Designing a minibinder against an archaeal protein adenylyltransferase

Target sequence: MTKRPEILHDSREVSYDESHWNTLHRLRKRTLEIMQQIESTGAKPLVHGSVARGDVTDSSDIDIIIPHTVSSYRLELVLGTPLHRELIQATPSMVLKGHIHLEGDVVVSFPMFKLMSREEEFYRWGGALDSNAIQTESRVPGVDKRLILIEPTDTGHIEFGVIGHEHNVAKKLGVSIDIAQERVRVLTRRDAVGRTGVYQTYPLKDAESFEKVTKRLHDSDPALRRTIERREGRRR

Starting binder sequence: QKPIRNMDDFRDAFDEVIKDHPEFKDKDQALDEVFEFVQGELGLPASKNVNFGNLTPEQFAELFDKWLALQ

The two are predicted to dock like this:
Amino acid sequence: MTKRPEILHDSREVSYDESHWNTLHRLRKRTLEIMQQIESTGAKPLVHGSVARGDVTDSSDIDIIIPHTVSSYRLELVLGTPLHRELIQATPSMVLKGHIHLEGDVVVSFPMFKLMSREEEFYRWGGALDSNAIQTESRVPGVDKRLILIEPTDTGHIEFGVIGHEHNVAKKLGVSIDIAQERVRVLTRRDAVGRTGVYQTYPLKDAESFEKVTKRLHDSDPALRRTIERREGRRR
Amino acid sequence: QKPIRNMDDFRDAFDEVIKDHPEFKDKDQALDEVFEFVQGELGLPASKNVNFGNLTPEQFAELFDKWLALQ
């Protein structure tokens, strides 16, 4: 099913059946196992997206972000042999991230350099939870790829439209209005003209490390160097 | 003024025009949006290895103004 921006003027109620709750519990059990492995390295992972909000399907990915720099070597020791690894940069000014793909449609992501505030807010926009919140069976509101706000309820969730409601949605999620407006513009533009790929992707060979490839890309890519230098200046 | 051929030239051209627009507090966000707008208008890939051909600074300024009008 194609996930496209939707205009929704009214709310919609969704009730979860027993099968849905079983799927959520299964995905969260797997999520917690991986998060605890990551935590054994001292890192602080978050799960984000539908697993954090609760609006999962049987085909949902488990998306885990470590929102700080880490040693990929230490991380890979606890996670075991991946299905594949890659570096991704979504847009010219965004962070370069490592992605580790594990069995069960799991992706563990981590930045190769420090995140900006708006990149951190992006995870709050989609909904994110730490391992303690998963253990206590918490759910969080967030916006899905349709630009629909998913607000958890005891029996499922309520859907609210984001397009035309950016201020209210940003307030509910505790993010800047700039994030809400940016997400609407970006997703609407991409839907209208299509996205012809990500800015940069590099699949790692088995012998390559994330850090060595990142250094090679930095040394060979003036635009990436500019992005990194700009971030260092702004954080000062 | 030199033509805009690659992503490095594009960033230089963007940095020059954005100086006149201090209302954009997050210049990195604006860069990303202008890049995606220009690639869409010219039918080019969103890749770092994009070839803009012989895009002139004047043509870039026109595209930037077009993007600006949509804000």
């Amino acid at each position: 099913m194609t996930k496209r921006p939707e205009i929704l003027h009214d709310s919609r109620e969704v009730s979860y059946d027993e099968s849905h709750w079983n799927t959520l519990h299964r995905l969260r059990k797997r999520t917690l196992e991986i998060m605890q492995q990551i935590e054994s390295t001292g890192a602080k992972p978050l799960v984000h997206g539908s697993v954090a909000r609760g609006d999962v399907t049987d085909s949902s990915d488990i998306d885990i972000i470590i929102p700080h720099t880490v040693s990929s070597y230490r991380l890979e020791l606890v996670l075991g042999t991946p299905l594949h690894r890659e570096l991704i940069q979504a847009t010219p000014s965004m962070v370069l991230k490592g992605h580790i793909h594990l069995e069960g449609d799991v992706v563990v992501s981590f930045p190769m350099f420090k995140l900006m505030s708006r990149e951190e807010e992006f995870y709050r926009w989609g909904g994110a939870l730490d391992s303690n919140a998963i253990q206590t069976e918490s759910r969080v509101p967030g916006v899905d790829k349709r630009l629909i706000l998913i607000e958890p309820t005891d029996t499922g969730h309520i859907e609210f439209g984001v397009i035309g409601h950016e201020h209210n949605v940003a307030k509910k999620l505790g993010v800047s209005i700039d994030i809400a407006q940016e997400r609407v513009r970006v997703l609407t533009r991409r839907d209208a003209v299509g996205r012809t790929g990500v800015y940069q992707t590099y699949p790692l060979k088995d012998a390559e490390s994330f850090e060595k490839v990142t250094k090679r890309l930095h040394d060979s890519d003036p635009a990436l160097r500019r992005t990194i230098e700009r971030r260092e200046g702004r954080r000062r | 003024q030199k033509p805009i051929r690659n992503m490095d030239d594009f960033r230089d051209a963007f940095d020059e025009v954005i100086k006149d627009h201090p209302e954009f507090k997050d210049k990195d966000q604006a860069l990303d949006e202008v890049f995606e707008f220009v690639q869409g208008e010219l039918g080019l890939p969103a890749s770092k290895n994009v070839n803009f051909g012989n895009l002139t600074p004047e043509q870039f300024a026109e595209l930037f103004d077009k993007w600006l009008a949509l804000q």

All structures and effects on binding described here are computed predictions, not measurements.

1. What happens when Asp26, in a loop of the starting binder, becomes proline (D26P)? Predicted affinity falls sharply, and the starting design remains the running best. Asp26 forms salt bridges with the target's Arg118 and Arg234, whereas the proline variant cannot be placed on the target with confidence. Proline removes the negative charge and also restricts the backbone, so either lost charge pairing or a distorted loop could be responsible.

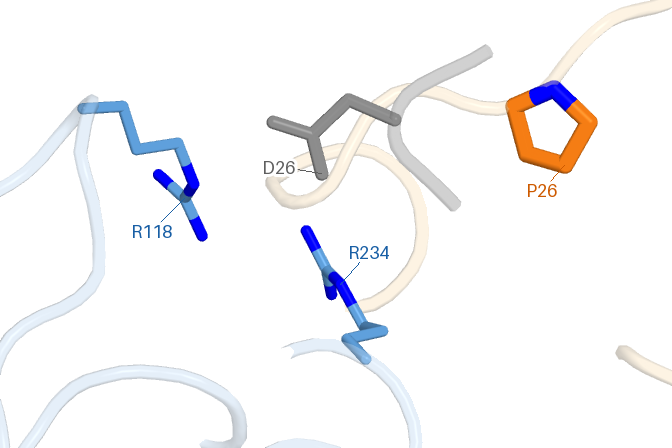
D26P laid onto the earlier design's pose near the target's Arg118 and Arg234, with the old side chain in gray, the new one in orange and target residues in blue. Each close-up shows one of several predicted models, with close polar atoms joined by dashes; the text goes by what most predictions agree on, which may be fewer bonds.

2. How does the binder respond to E36R, which reverses a charge in its second helix? The result is a large fall in predicted affinity, and Glu36 stays. The glutamate pairs with the target's Arg190, while the arginine variant has no reliable binding pose. The likely reason is electrostatic: the mutation removes a salt bridge and brings a positive charge to a stretch of target already rich in arginine.

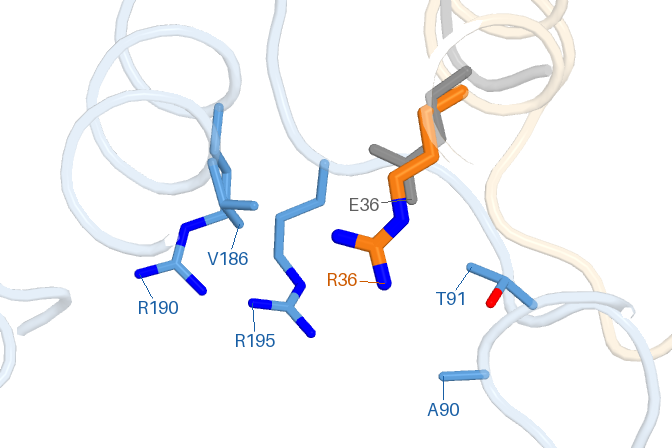
E36R with the target's Ala90, Thr91, Val186, Arg190 and Arg195.

3. What does F35L, also in the binder's second helix, do? Predicted affinity falls, so the mutation is dropped. Phe35 rests against the target's Pro92 and Tyr199, but leucine keeps only the Pro92 contact. Elsewhere, the binder's Asp8 gains contact with the target's Pro222, and its Asp26 loses the salt bridge to Arg234. Leucine is hydrophobic too, but it seems to lack the reach and flat surface that let phenylalanine span the proline and the tyrosine.

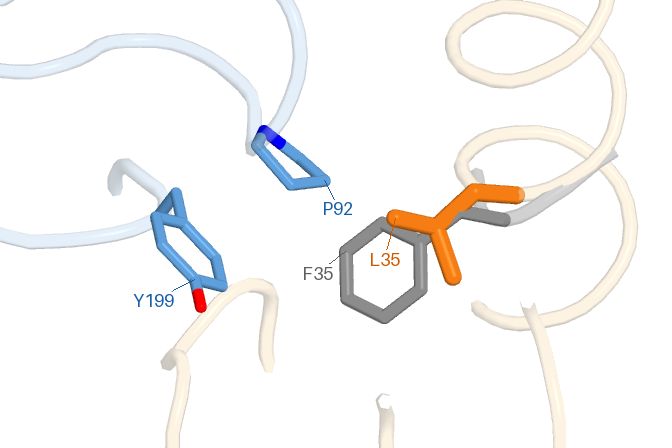
F35L with the target's Pro92 and Tyr199.

4. What is the effect of A46G, which removes a methyl group from the loop after the binder's second helix? Predicted affinity is essentially unchanged, and the running best keeps Ala46. Alanine and glycine both form a hydrogen bond to the target's Thr196 through their backbone. Because that bond needs no side chain, the methyl group appears to contribute little.

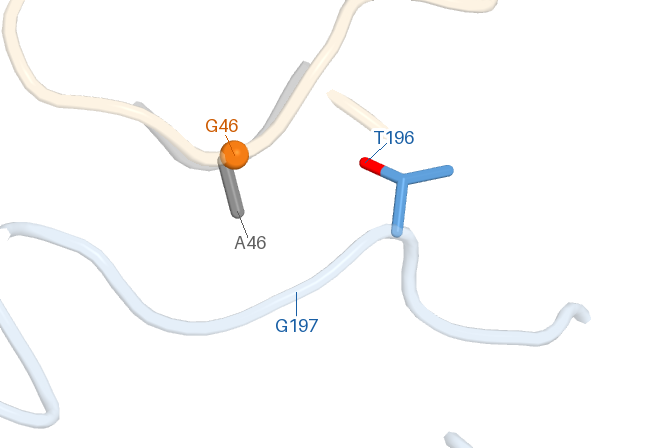
A46G with the target's Thr196 and Gly197.

5. How does Q39A, in the binder's second helix, compare with the running best? Predicted affinity rises sharply, and this variant becomes the running best. Gln39 only grazes the target's Gly194 and Thr196, and Ala39 has no consistent contact at all. The binder's Lys48 does gain packing against the target's Asp221, but the contacts hardly explain so large a rise. Alanine favors helices, and it may also spare the interface a flexible polar group that has no good partner.

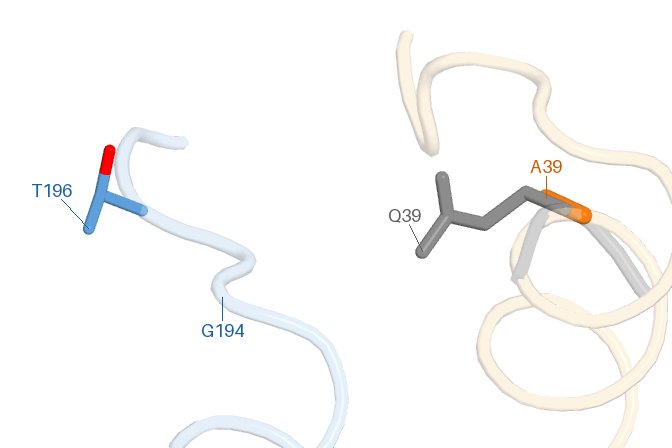
Q39A with the target's Gly194 and Thr196.

6. With Ala39 in place, what follows from making E36D and A46D together? The pair brings a steep fall in predicted affinity, and neither mutation is kept. Glu36 both packs against and pairs with the target's Arg190; the shorter Asp36 forms salt bridges with Arg189, Arg190 and Arg195 but gives up the packing. Ala46 merely brushes the target's Arg195, Val198 and Tyr199, whereas Asp46 pairs with Arg190 and Arg195 and lies against the latter. The binder's Lys48 also loses its packing on the target's Asp221.

Extra salt bridges therefore do not guarantee a better prediction. Aspartate supports a helix less well than glutamate, and a charge at position 46 may be costly to strip of water, but the blame cannot be assigned to either mutation alone.

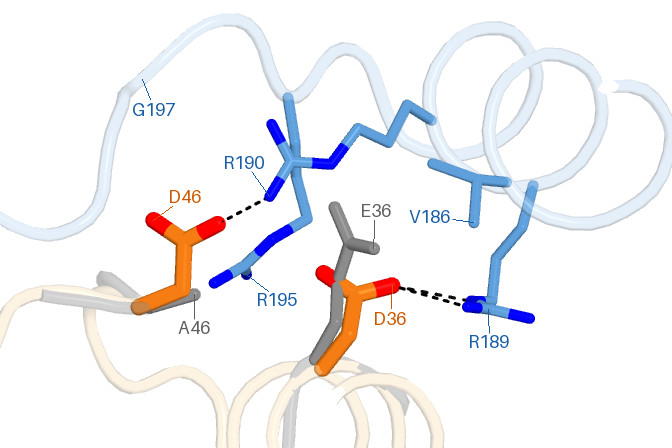
E36D and A46D with the target's Val186, Arg189, Arg190, Arg195 and Gly197.

7. What comes of F35Y, which adds a hydroxyl group to the ring in the binder's second helix? It lowers predicted affinity, and Phe35 is retained. Tyrosine touches the target's Pro92 and Tyr199 just as phenylalanine does, so the contacts do not account for the fall. The hydroxyl may be awkward to accommodate in a largely nonpolar spot. Together with the leucine result, this suggests that the site prefers an aromatic ring with no polar tip.

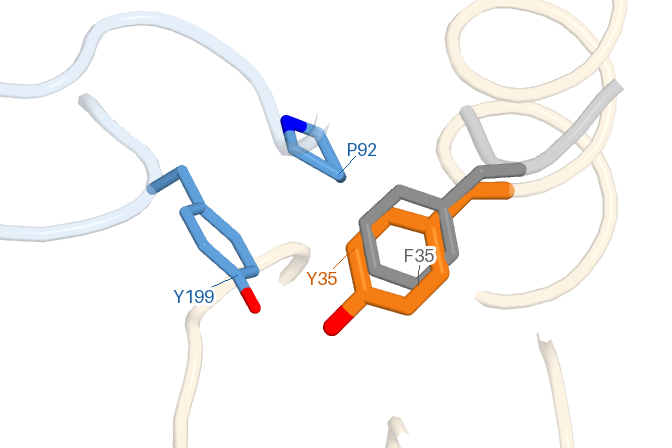
F35Y with the target's Pro92 and Tyr199.

8. How does the design fare with M7R, in the binder's first helix? Predicted affinity falls a long way, and Met7 stays. Methionine shares the target's Pro92 and Tyr199 with the binder's Phe35, but arginine retains only Pro92, and the whole binder shifts. Its Asp8 loses a salt bridge and a backbone hydrogen bond to the target's Arg226, and its Arg11 comes away from Ala223. New contacts, from the binder's Asp32 to Pro92 and between the backbones of its Ala46 and the target's Thr196, do not compensate. A charged group probably fits poorly into this hydrophobic cluster.

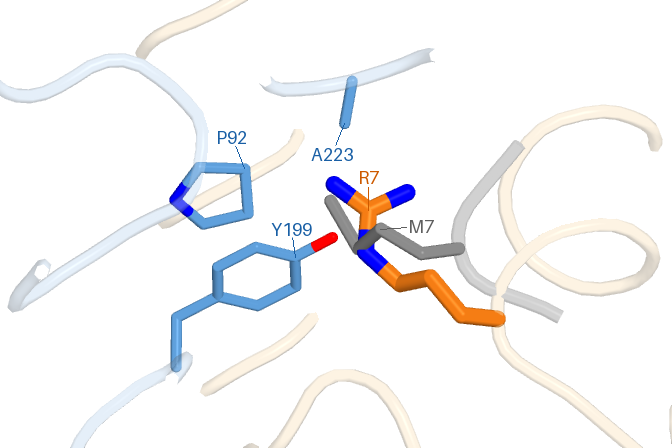
M7R with the target's Pro92, Tyr199 and Ala223.

9. What does K27P do at the start of the binder's second helix? Predicted affinity rises, and Pro27 joins Ala39 in the running best. Lysine and proline both make only glancing contact with the target's Arg230, so no new interaction explains the gain. Proline is often comfortable in the first turn of a helix and may steady it, and the mutation also removes a positive charge near an arginine. Unlike D26P next door, it sacrifices no salt bridge.

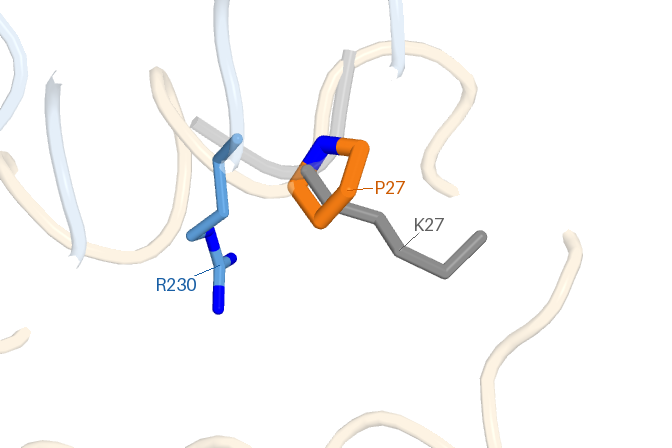
K27P with the target's Arg230.

10. What is the outcome of S47N, in the loop beyond the binder's second helix? There is no clear change in predicted affinity, so Ser47 remains. Serine lightly touches the target's Val198 and Tyr199, and asparagine packs more fully against Tyr199. Meanwhile, the binder's neighboring Lys48 stops packing against the target's Asp221. The two changes may offset each other, or both may matter little.

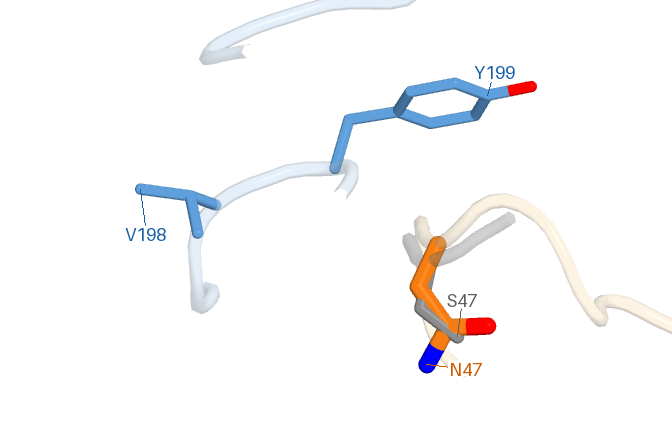
S47N with the target's Val198 and Tyr199.

11. How does D8Y, in the binder's first helix, affect the design? Predicted affinity holds about level, and the mutation is not adopted in this round. Asp8 makes a salt bridge and a backbone hydrogen bond with the target's Arg226, while Tyr8 makes neither and lies against Pro222. Aromatic rings pack well on proline, so this looks like an even trade of polar contacts for a nonpolar one.

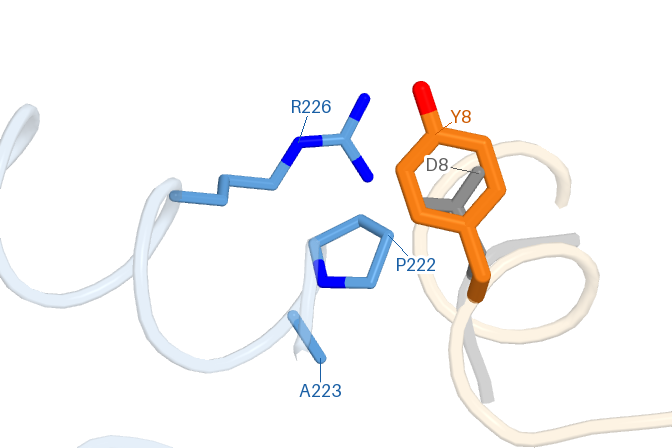
D8Y with the target's Pro222, Ala223 and Arg226.

12. What happens with D12E, which lengthens an acidic side chain in the binder's first helix? The variant falls in predicted affinity and is set aside. Asp12 forms a salt bridge with the target's Arg226, but Glu12 finds no lasting partner. The binder's Asp8 also loses its backbone hydrogen bond to Arg226 and ends up near the like-charged Asp221 of the target, although the binder's Gln29 gains contact with Arg118. The charge is the same, so the extra length presumably leaves the carboxylate poorly positioned.

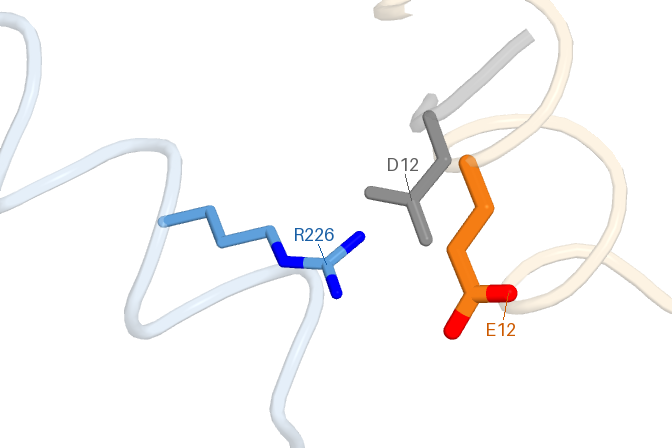
D12E with the target's Arg226.

13. What results from F37D, in the binder's second helix? A large fall in predicted affinity follows, and Phe37 is kept. Phenylalanine lies against the target's Arg189 and has a backbone hydrogen bond with it; with aspartate, no dependable pose emerges. An acid might seem a natural partner for arginine, but it cannot replace the broad surface of a ring, and it may destabilize the binder's own helix.

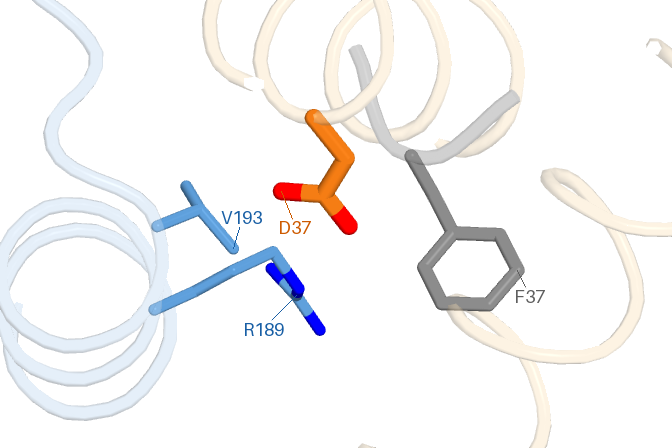
F37D with the target's Arg189 and Val193.

14. How do D8Y and R11M behave together in the binder's first helix? Predicted affinity rises, and both mutations enter the running best. Tyr8 again exchanges the bonds to the target's Arg226 for packing on Pro222. Arg11 packs against the target's Ala223 and Arg226 and hydrogen bonds to Thr227, but its charge sits close to those of Arg226 and Arg230. Met11 keeps the packing and gives up both the hydrogen bond and the charge.

Since D8Y alone made no clear difference in round 11, R11M supplies the gain in this background, probably by relieving repulsion. Whether it needs Tyr8 is untested.

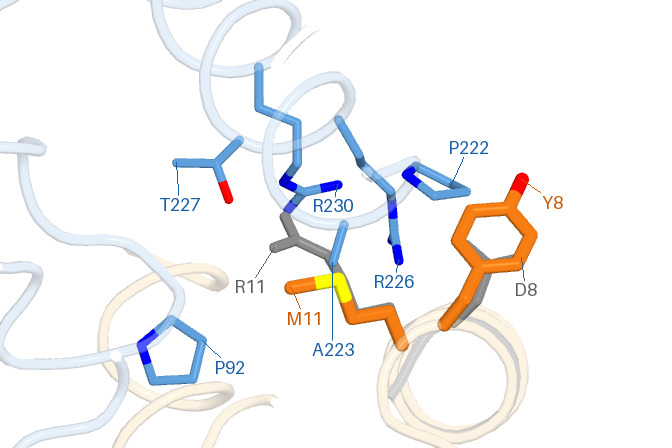
D8Y and R11M with the target's Pro92, Pro222, Ala223, Arg226, Thr227 and Arg230.

15. What do Q29A and E41Q, both in the binder's second helix, do in combination? They leave predicted affinity much as it was, and neither is carried forward. Gln29 rests against the target's Glu182, whereas Ala29 only skims Arg118 and Glu182. Position 41 has no persistent target contact as either glutamate or glutamine. The binder's Lys48 again loses its packing against the target's Asp221, with no evident net cost.

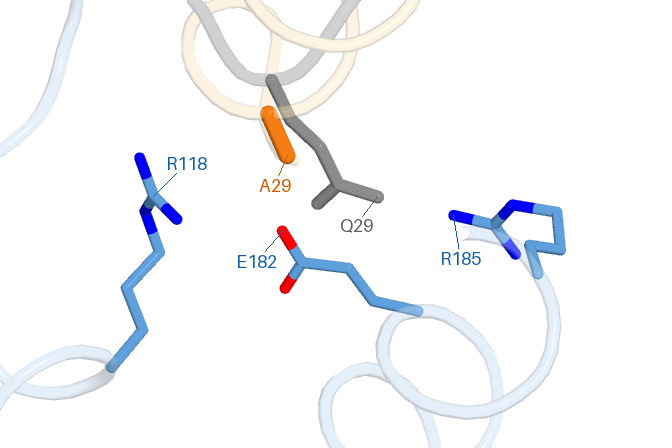
Q29A with the target's Arg118, Glu182 and Arg185.

16. What does Q29A do by itself? Again predicted affinity stays about the same, so Gln29 is retained. Alanine replaces the packing on the target's Glu182 with faint contacts to Ser93, Arg118 and Glu182. Nearby, the binder's Asp32 gains a salt bridge with Arg118, and its Glu33 packs against the target's Val186 while approaching the like-charged Glu182. The glutamine appears dispensable, and comparison with round 15 suggests that E41Q has little effect either.

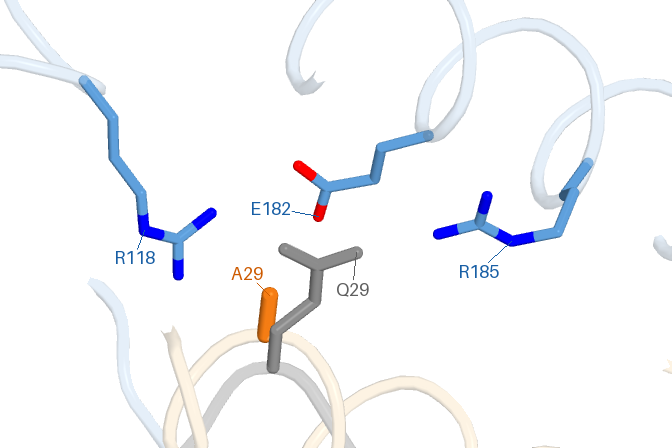
Q29A with the target's Arg118, Glu182 and Arg185.

The best design overall comes from round 14 and carries D8Y, R11M, K27P and Q39A. Its interface is modelled with confidence, and its predicted affinity is far above that of the starting binder.

Final binder sequence: QKPIRNMYDFMDAFDEVIKDHPEFKDPDQALDEVFEFVAGELGLPASKNVNFGNLTPEQFAELFDKWLALQ

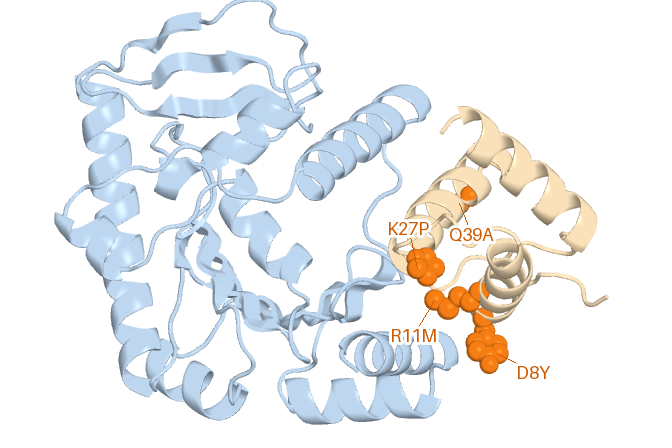
The whole final complex, with the target in pale blue, the binder in pale orange and the side chains that differ from the start as orange spheres.

For this target, the predictions favor a nonpolar center flanked by well-placed acids. The binder's Met7 and Phe35 cover the target's Pro92 and Tyr199, and Met11 offers uncharged packing against Ala223 and Arg226. Position 8 accepts either tyrosine on Pro222 or aspartate at Arg226. Phe37 is worth keeping, although its contact with Arg189 is not evident in the final model.

The binder's acids meet the target's arginines: Asp15 pairs with Arg226 and Arg230, Asp26 with Arg118 and Arg234, Asp28 with Arg230 and Arg234, Glu33 with Arg185 and Arg189, and Glu36 with Arg190. The binder's Asp28 and Asp32 also hydrogen bond to the target's Ser93, with Asp32 reaching Thr91 as well. Its Lys48 bonds to the Tyr199 backbone and Gln200 and pairs with Asp221. Of these polar positions, only 26 and 36 are tested by mutation.

Away from the main contacts, the predictions favor proline at binder position 27 and alanine at 39, and they tolerate the small changes tried singly at 29, 46 and 47. They disfavor arginine at 7, 11 and 36, leucine or tyrosine at 35, proline at 26, glutamate at 12, and aspartate at 37 or at 36 and 46 together. Even on so positive a surface, an acid appears to help only where its length and position fit.